Nanobody mutants against a YbjN domain-containing protein

The target is a YbjN domain-containing protein from an Acidimicrobiaceae bacterium: MFHHETHVLPAPQEDHARFHEHLMRRNRDLVGAAFCIGEEDAVLLVGAVPATTVDDAELDRILGTVWTAIERCFRPALRIGFASRFMG

The starting nanobody, numbered sequentially along its chain: QVQLQESGGGLVQPGGSLRLSCAASGSVSSDSAMGWYRQTPGNQRELVATIIMNGLTIYADSLKGRFTISRENAENTVYLQMNSLKPEDTAIYYCKYSPITGHTLYDSYWGQGTQVTVSS

Predicted starting complex, target first:
């Protein structure tokens, strides 16, 4: 059994409740991965790989899963938790 | 064309620690996966851990907490910190470099291997 972990964003600067709610709601749309809170309240994307080995094909699949999740969820989360960076 | 130079292997007592290093040179970039695999006689290479430039890390669950992969992107160097070593960790450890284009891994390069022996 393997697991994967990706650091996606640092802790939000503002609107923490809406920020975390957004990520939790996006988790429902994901297959093989979920957002969670890690050390220093960083946003992580984590998943388990129920395989006895990880070859290049499986690694490529994991990369695709992570990329797709980030592409769908990153900018909306940024606009919630880091909104003051866009007003300035 | 990529060259990999592994170092840091050796003989260590059970409970000890080792830090493996692998420096990639040649036609290398930060858009790549770098990782460590290990092999015992009569078996295929198994993944220990991989790290991708975007911060994606993959670990074997049995090694979590004892082994930590890290990467110095400016130098295209990957490290494997191995703590609380056990006799079953005895193996040849290989560095692997895989270029990435458009979220796809391409032809992998392997290091020559470095022996890790955990014995009393």
């Amino acid at each position: 059994m393997f697991h994967h972990e990706t650091h996606v964003l640092p802790a939000p600067q503002e609107d923490h409740a809406r920020f975390h709610e957004h990520l939790m709601r996006r988790n429902r749309d994901l297959v093989g991965a979920a957002f969670c809170i890690g050390e220093e309240d960083a946003v992580l994307l984590v998943g388990a790989v129920p395989a006895t080995t990880v070859d290049d094909a499986e690694l490529d699949r994991i990369l695709g899963t992570v990329w797709t999740a980030i592409e769908r969820c990153f900018r909306p989360a940024l606009r919630i938790g880091f909104a003051s960076r866009f007003m300035g | 064309q990529v060259q990999l130079q592994e170092s840091g292997g050796g003989l260590v007592q059970p409970g000890g620690s080792l830090r493996l290093s692998c420096a990639a040179s040649g036609s290398v970039s930060s858009d790549s996966a770098m990782g460590w695999y290990r092999q015992t006689p009569g078996n295929q290479r198994e993944l220990v851990a991989t790290i991708i430039m975007n911060g994606l890390t993959i670990y074997a669950d049995s090694l979590k907490g004892r082994f930590t992969i890290s990467r110095e992107n400016a130098e295209n160097t990957v490290y494997l910190q191995m703590n609380s070593l056990k006799p079953e960790d005895t193996a040849i450890y290989y560095c692997k470099y895989s270029p990435i284009t458009g979220h796809t891994l391409y032809d992998s390069y392997w290091g020559q291997g470095t022996q890790v022996t955990v014995s009393s």

Every structure and outcome here is a computational prediction, and none has been confirmed by experiment.

Mutant 1. With N54D in CDR2 and S108R in CDR3, the nanobody ranks lower than its parent, the starting design. S108 hydrogen-bonds to the target's helical D56, whereas arginine finds no stable partner despite its complementary charge. The binder's L105 also loses its packing against target D60. Position 54 has no lasting contact before or after, so the CDR3 swap is the likelier cause, though the two are not separated.

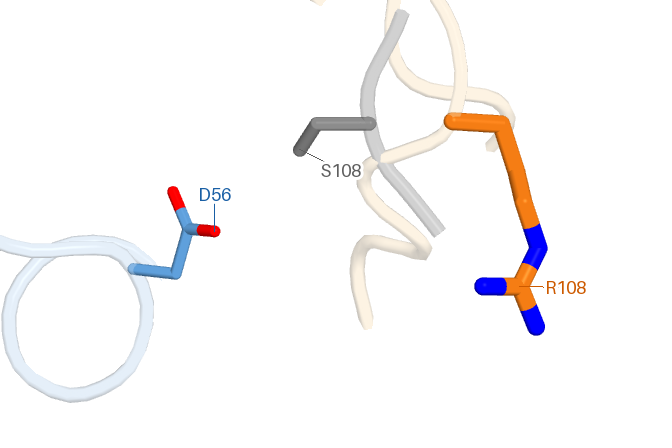
The binder's S108R swap beside target D56, with the old side chain gray, the new one orange and target residues blue. In every panel, a dashed line is a polar contact in that particular model; the text counts only contacts that most of the models share.

Mutant 2. I100H, in CDR3, gives a large predicted loss. The parent's isoleucine rests against L63 on the target helix, while the histidine mutant has no reliably modelled binding position. A polar ring is probably a poor replacement for a branched hydrocarbon against this leucine.

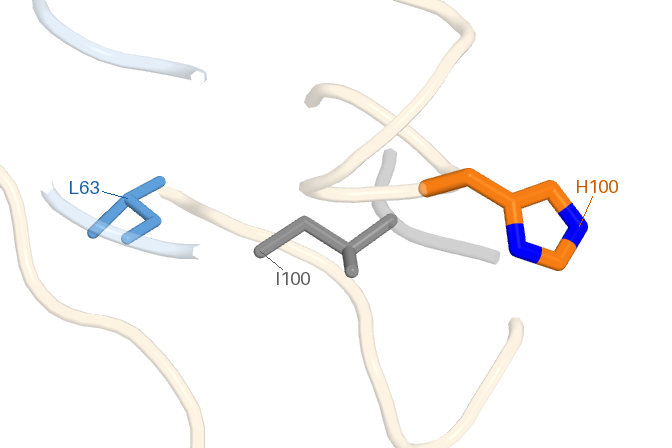
The binder's I100H swap and target L63.

Mutant 3. Combining L56A in CDR2 with L105D in CDR3 makes a far poorer predicted binder. The binder's L56 bridges the target's strand residue H4 and helix residues I62, L63 and V66. Its L105 lies against target L59 and D60, with a backbone hydrogen bond to D60. Alanine would leave a gap and aspartate would put like charges together, so either could explain why no convincing complex forms.

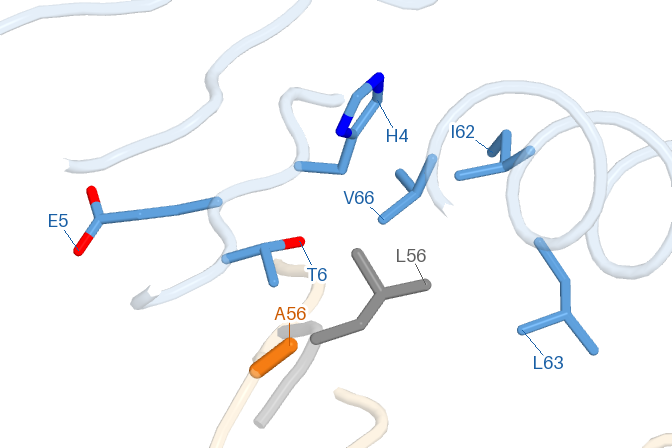
The binder's L56A swap, overlaid on the parent's pose, with target H4, I62, L63 and V66.

Mutant 4. When H103F and L105R enter CDR3 together, predicted affinity falls sharply. The parent's H103 touches target L63 and W67 and hydrogen-bonds to W67, a bond that a phenylalanine side chain cannot make. Arginine might seem suited to the target's acidic D60, but it replaces the leucine that covers target L59. The mutant's placement is too uncertain to show which change matters more.

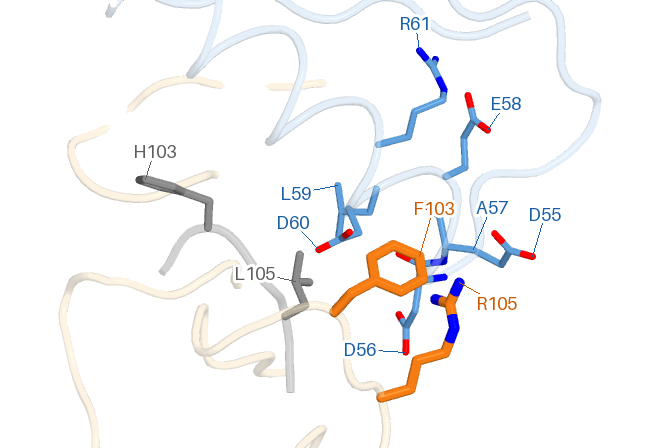
The binder's L105R and H103F swaps, overlaid on the parent's pose, with the target stretch from D55 to R61.

Mutant 5. The pair L56Y and H103I ranks far lower. Tyrosine brings a long ring and a hydroxyl to the mostly nonpolar site that binder L56 occupies between the target's strand and helix. Isoleucine gives up the side chain that hydrogen-bonds to target W67. Crowding and lost polar anchoring are both plausible, but there is no dependable complex to confirm either.

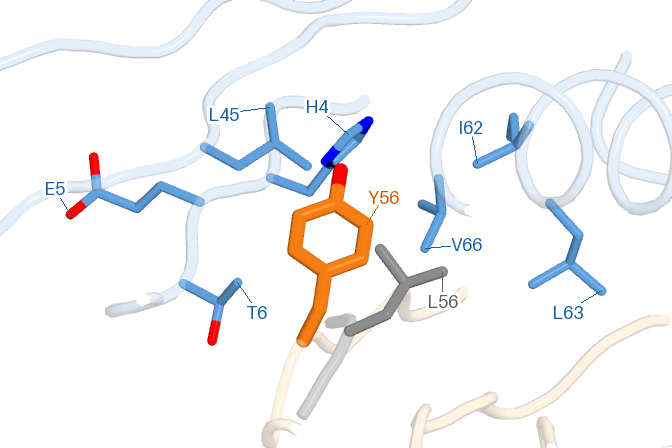
The binder's L56Y swap among target H4, I62, L63 and V66.

Mutant 6. L105E alone produces a large predicted loss. The leucine's contacts with target L59 and D60 give way to an unresolved binding arrangement. Glutamate can still offer a backbone hydrogen bond, which points to the side chain: it removes nonpolar cover from L59 and brings a negative charge near D60.

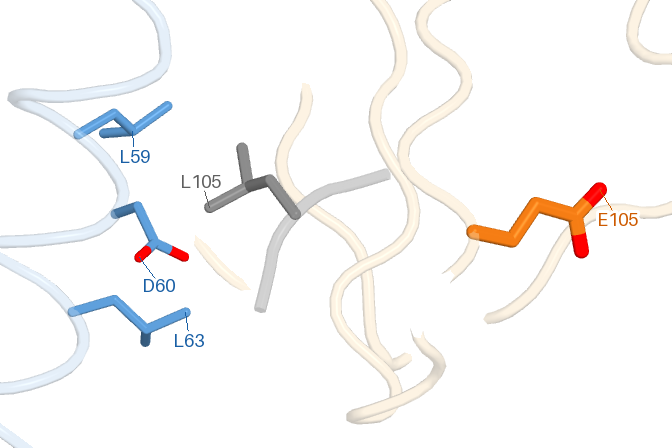
The binder's L105E swap, overlaid on the parent's pose, with target L59, D60 and L63.

Mutant 7. H103A is a poorer predicted binder than the parent. Alanine still touches target W67, but the hydrogen bond to that residue and the packing against target L63 are gone. The histidine thus appears to strengthen the interface, although the nanobody can still be docked without it.

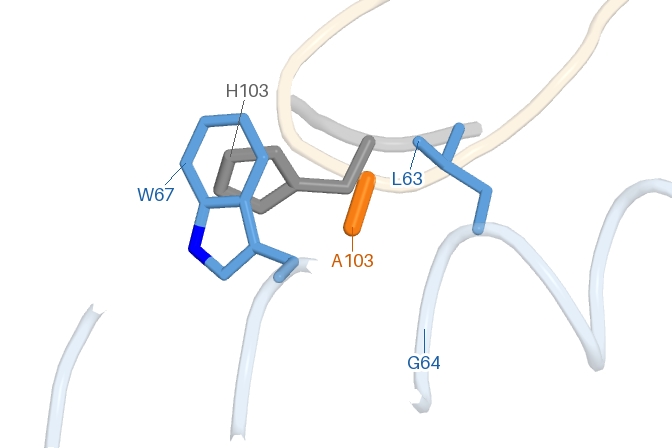
The binder's H103A swap with target L63, G64 and W67.

Mutant 8. Predicted affinity falls steeply with L56F and H103F. Both new side chains are hydrophobic, yet neither can be placed on the target with any certainty. A rigid ring may not fit where binder L56 meets target I62, L63 and V66. Since alanine at 103 also lacks the bond to target W67 and costs less, that missing bond is unlikely to be the whole explanation.

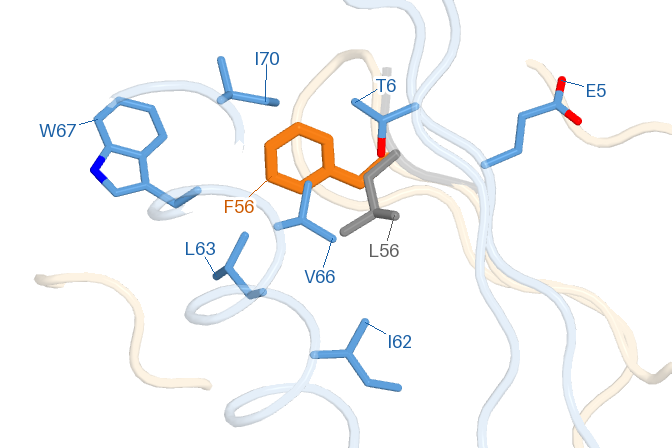
The binder's L56F swap with target I62, L63, V66 and W67.

Mutant 9. Two CDR2 swaps, L56Y and Y59V, rank far below the parent and yield no credible docking. The binder's Y59 pairs backbone to backbone with target H3 and also packs against it. Valine could keep the pairing but offers less surface. The large loss shared with mutant 5 casts suspicion on tyrosine at 56, though it is never tested alone.

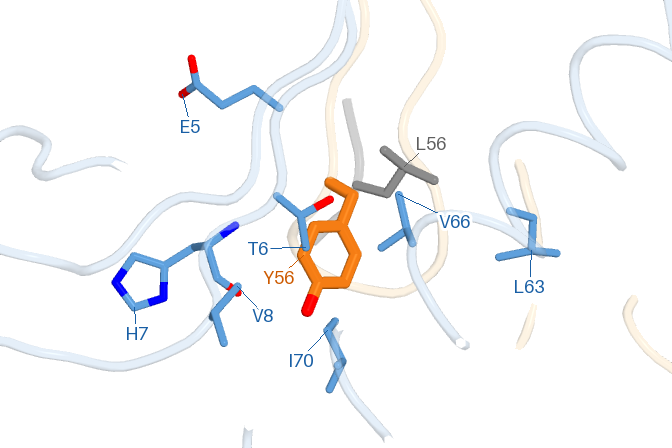
The binder's L56Y swap, overlaid on the parent's pose, with target T6, H7, L63, V66 and I70.

Mutant 10. I58Y in CDR2, together with H103I, makes a much poorer predicted binder. The parent's I58 sits against target F2 and H4 on the strand and I62 on the helix. Tyrosine may be too bulky there, next to the paired backbones. With the bond from binder H103 to target W67 also removed and no clear binding geometry, the loss cannot be assigned to one swap.

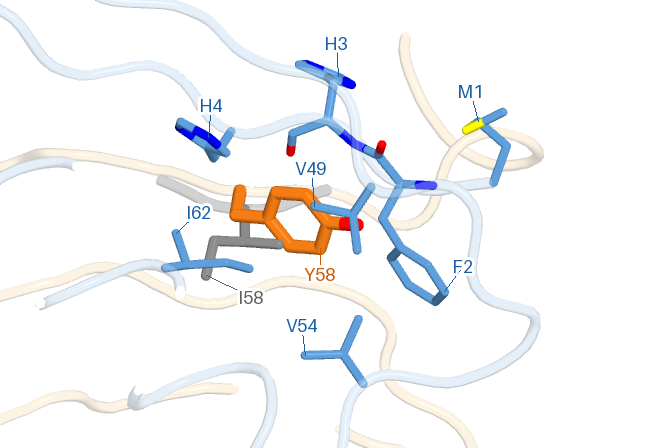
The binder's I58Y swap, overlaid on the parent's pose, with target F2, H4, V54 and I62.

Mutant 11. The CDR3 swaps L105Q and S108N bring a large predicted loss, leaving the complex poorly defined. Asparagine could in principle replace serine's hydrogen bond to target D56, and glutamine avoids charge repulsion with target D60. Its amide is still a poor match for target L59, which suggests that position 105 needs nonpolar contact, although S108N may contribute.

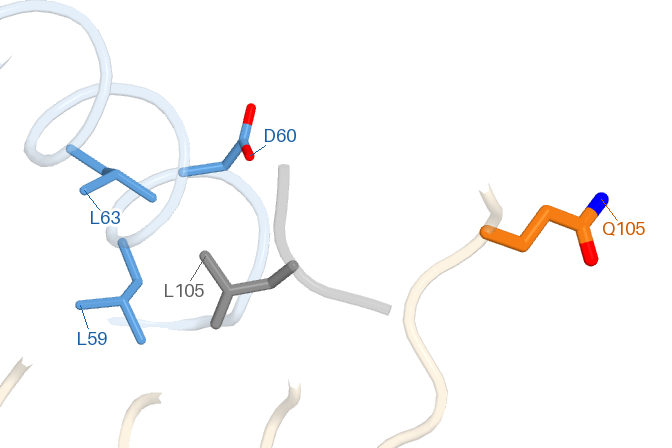
The binder's L105Q swap, overlaid on the parent's pose, with target L59, D60 and L63.

Mutant 12. On its own, L105T ranks far lower. Threonine is shorter and more polar than leucine and probably cannot cover target L59 and D60 in the same way; the nanobody no longer settles into a dependable position. Because this swap is neutral and isolated, charge cannot be the only problem with replacements at 105.

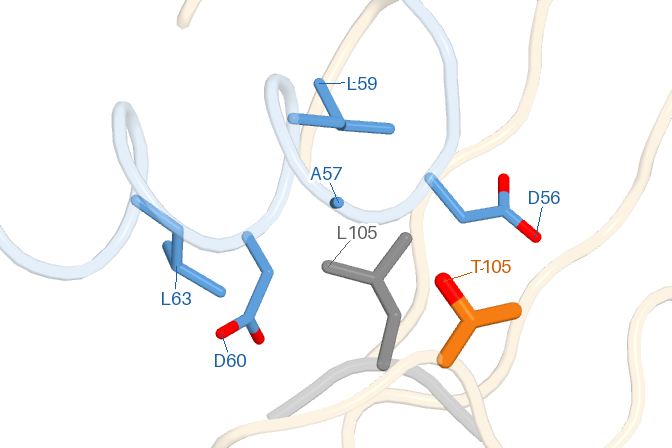
The binder's L105T swap, overlaid on the parent's pose, with target D56, L59, D60 and L63.

Mutant 13. With T104H in CDR3, predicted affinity rises. The threonine only grazes target D60 and L63, whereas histidine lies against D60 and hydrogen-bonds to it. Its longer reach and ring NH plausibly suit this acidic residue, adding a contact while leaving the neighboring binder residues H103 and L105 in place. This mutant becomes the parent.

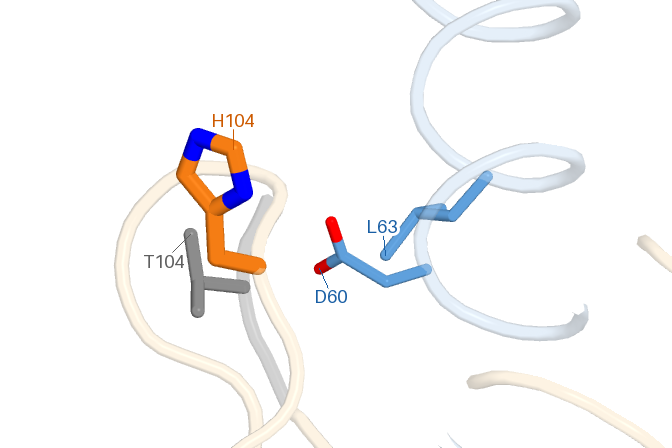
The binder's T104H swap with target D60 and L63.

Mutant 14. G55Y in CDR2 and S108Y in CDR3 leave the ranking about level. Glycine only brushes the target strand, while Y55 packs against target T6 and pairs its backbone with H7. Y108 trades serine's hydrogen bond to target D56 for packing on it. Elsewhere, binder I52 gains contact with target L63, but binder Y37 loses its hydrogen bond to the backbone of target V54, and L105 loses its packing on target D60. Gains and losses may cancel, and neither swap is kept.

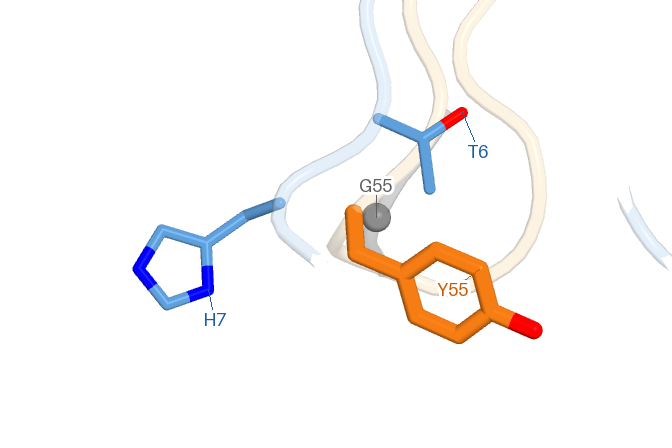
The binder's G55Y swap with target T6 and H7.

Mutant 15. L105D with S108I is a far poorer predicted binder, with no trustworthy placement on the target. Aspartate again replaces the leucine beside target L59 and D60, and isoleucine removes the hydroxyl that bonds to target D56. Given the isolated swaps at 105, L105D could well be sufficient, so this says little about isoleucine at 108.

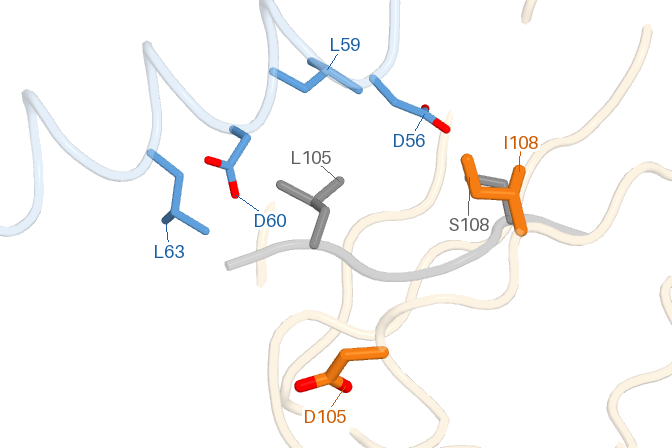
The binder's L105D and S108I swaps, overlaid on the parent's pose, with target D56, L59, D60 and L63.

Mutant 16. Predicted affinity is essentially unchanged by I52T in CDR2 and K96L at the base of CDR3. Position 52 loses a marginal contact with target L63. Leucine at 96 gives up the salt bridge to target D56 and only skims target L59, which binder T50 stops touching. The contacts do not explain why these losses cost so little, but the salt bridge appears dispensable in this combination. The parent stays.

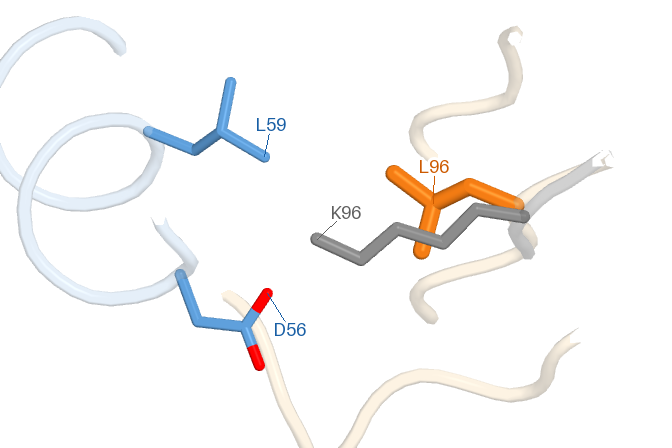
The binder's K96L swap with target D56 and L59.

Mutant 17. The single CDR2 swap I58N causes a large predicted loss. Isoleucine's packing against target F2, H4 and I62 gives way to a complex that cannot be modelled with confidence. Asparagine is not much smaller, so the likely problem is a polar amide in a largely hydrophobic site.

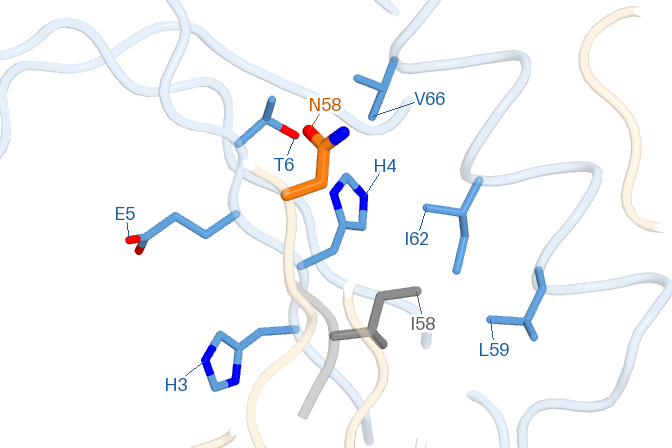
The binder's I58N swap, overlaid on the parent's pose, with target H4, L59, I62 and V66.

Mutant 18. S32N in CDR1 and I58V in CDR2 together give a predicted gain. Valine keeps the contact with target I62 and exchanges F2 and H4 for L59, so its packing now centers on the helix. A compact hydrophobic side chain may fit better here, consistent with the asparagine and tyrosine results. Position 32 makes no lasting contact in either form, which makes I58V the likelier source, though an indirect effect of S32N remains possible. Both swaps pass into the new parent.

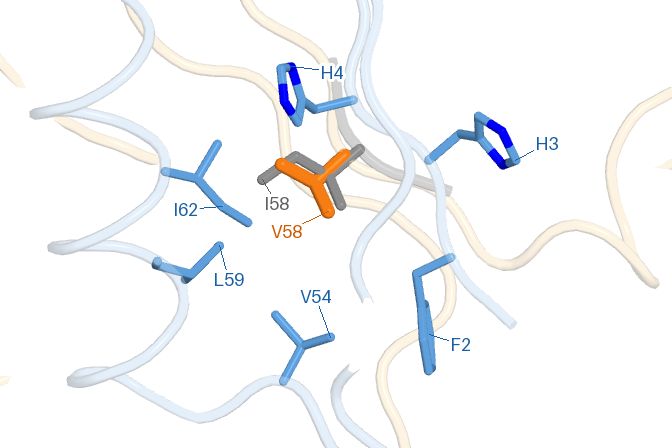
The binder's I58V swap with target F2, H4, L59 and I62.

Mutant 19. H104T, which restores the original threonine, ranks lower than the parent. The hydrogen bond and packing against target D60 disappear, leaving only glancing contact with D60 and L63. This mirrors mutant 13 and supports the value of histidine in a second background, so H104 is retained.

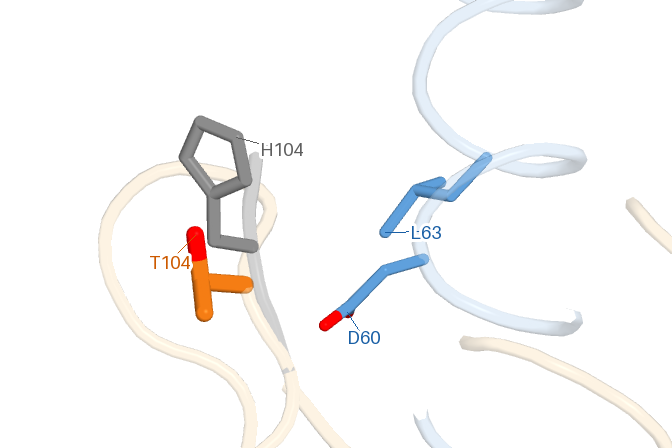
The binder's H104T swap with target D60 and L63.

The best design is mutant 18, which carries S32N, I58V and T104H, ranks higher than the start and has a confidently predicted interface: QVQLQESGGGLVQPGGSLRLSCAASGSVSSDNAMGWYRQTPGNQRELVATIIMNGLTVYADSLKGRFTISRENAENTVYLQMNSLKPEDTAIYYCKYSPITGHHLYDSYWGQGTQVTVSS

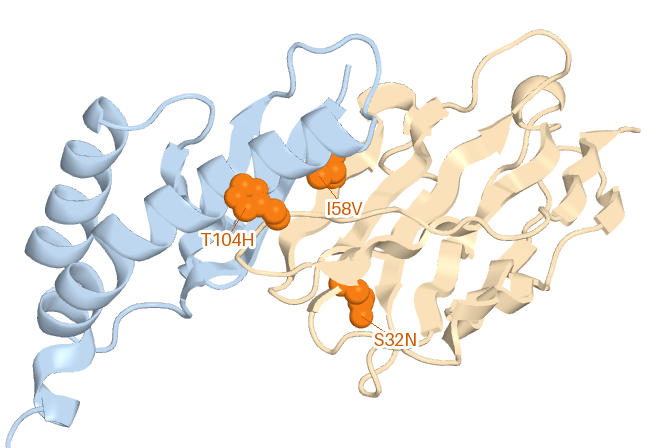
The whole final complex, with the target pale blue, the binder pale orange and the side chains that differ from the start as orange spheres.

The predictions favor a binder that pairs with the target's N-terminal strand and covers the adjacent helix. Along the strand, binder T57 and Y59 make backbone hydrogen bonds with target E5 and H3. The framework extends this surface: binder D61 bonds to target M1 and H3, L47 and A60 pack against target F2, and Y37 bonds to the backbone of target V54. These framework residues were never varied, so their importance is inferred from contacts alone.

On the helix, target L59, I62, L63 and V66 appear to want aliphatic partners, supplied by binder L56, V58, I100 and L105. Isolated polar or charged swaps at 58, 100 and 105 all bring large predicted losses. So does every mutant with alanine or an aromatic ring at 56, or tyrosine at 58, although each of these carries a second swap. The predictions therefore favor keeping these positions nonpolar and close to their present size.

Beside this core, they favor histidine at binder position 103 for target W67 and at 104 for target D60. The bonds from binder K96 and S108 to target D56 look more negotiable, since each is lost in a mutant that ranks about level. Neither mutant that adds an arginine near the target's acidic residues gives a predicted gain, so a complementary charge seems a poor reason to give up an existing contact, above all that of binder L105.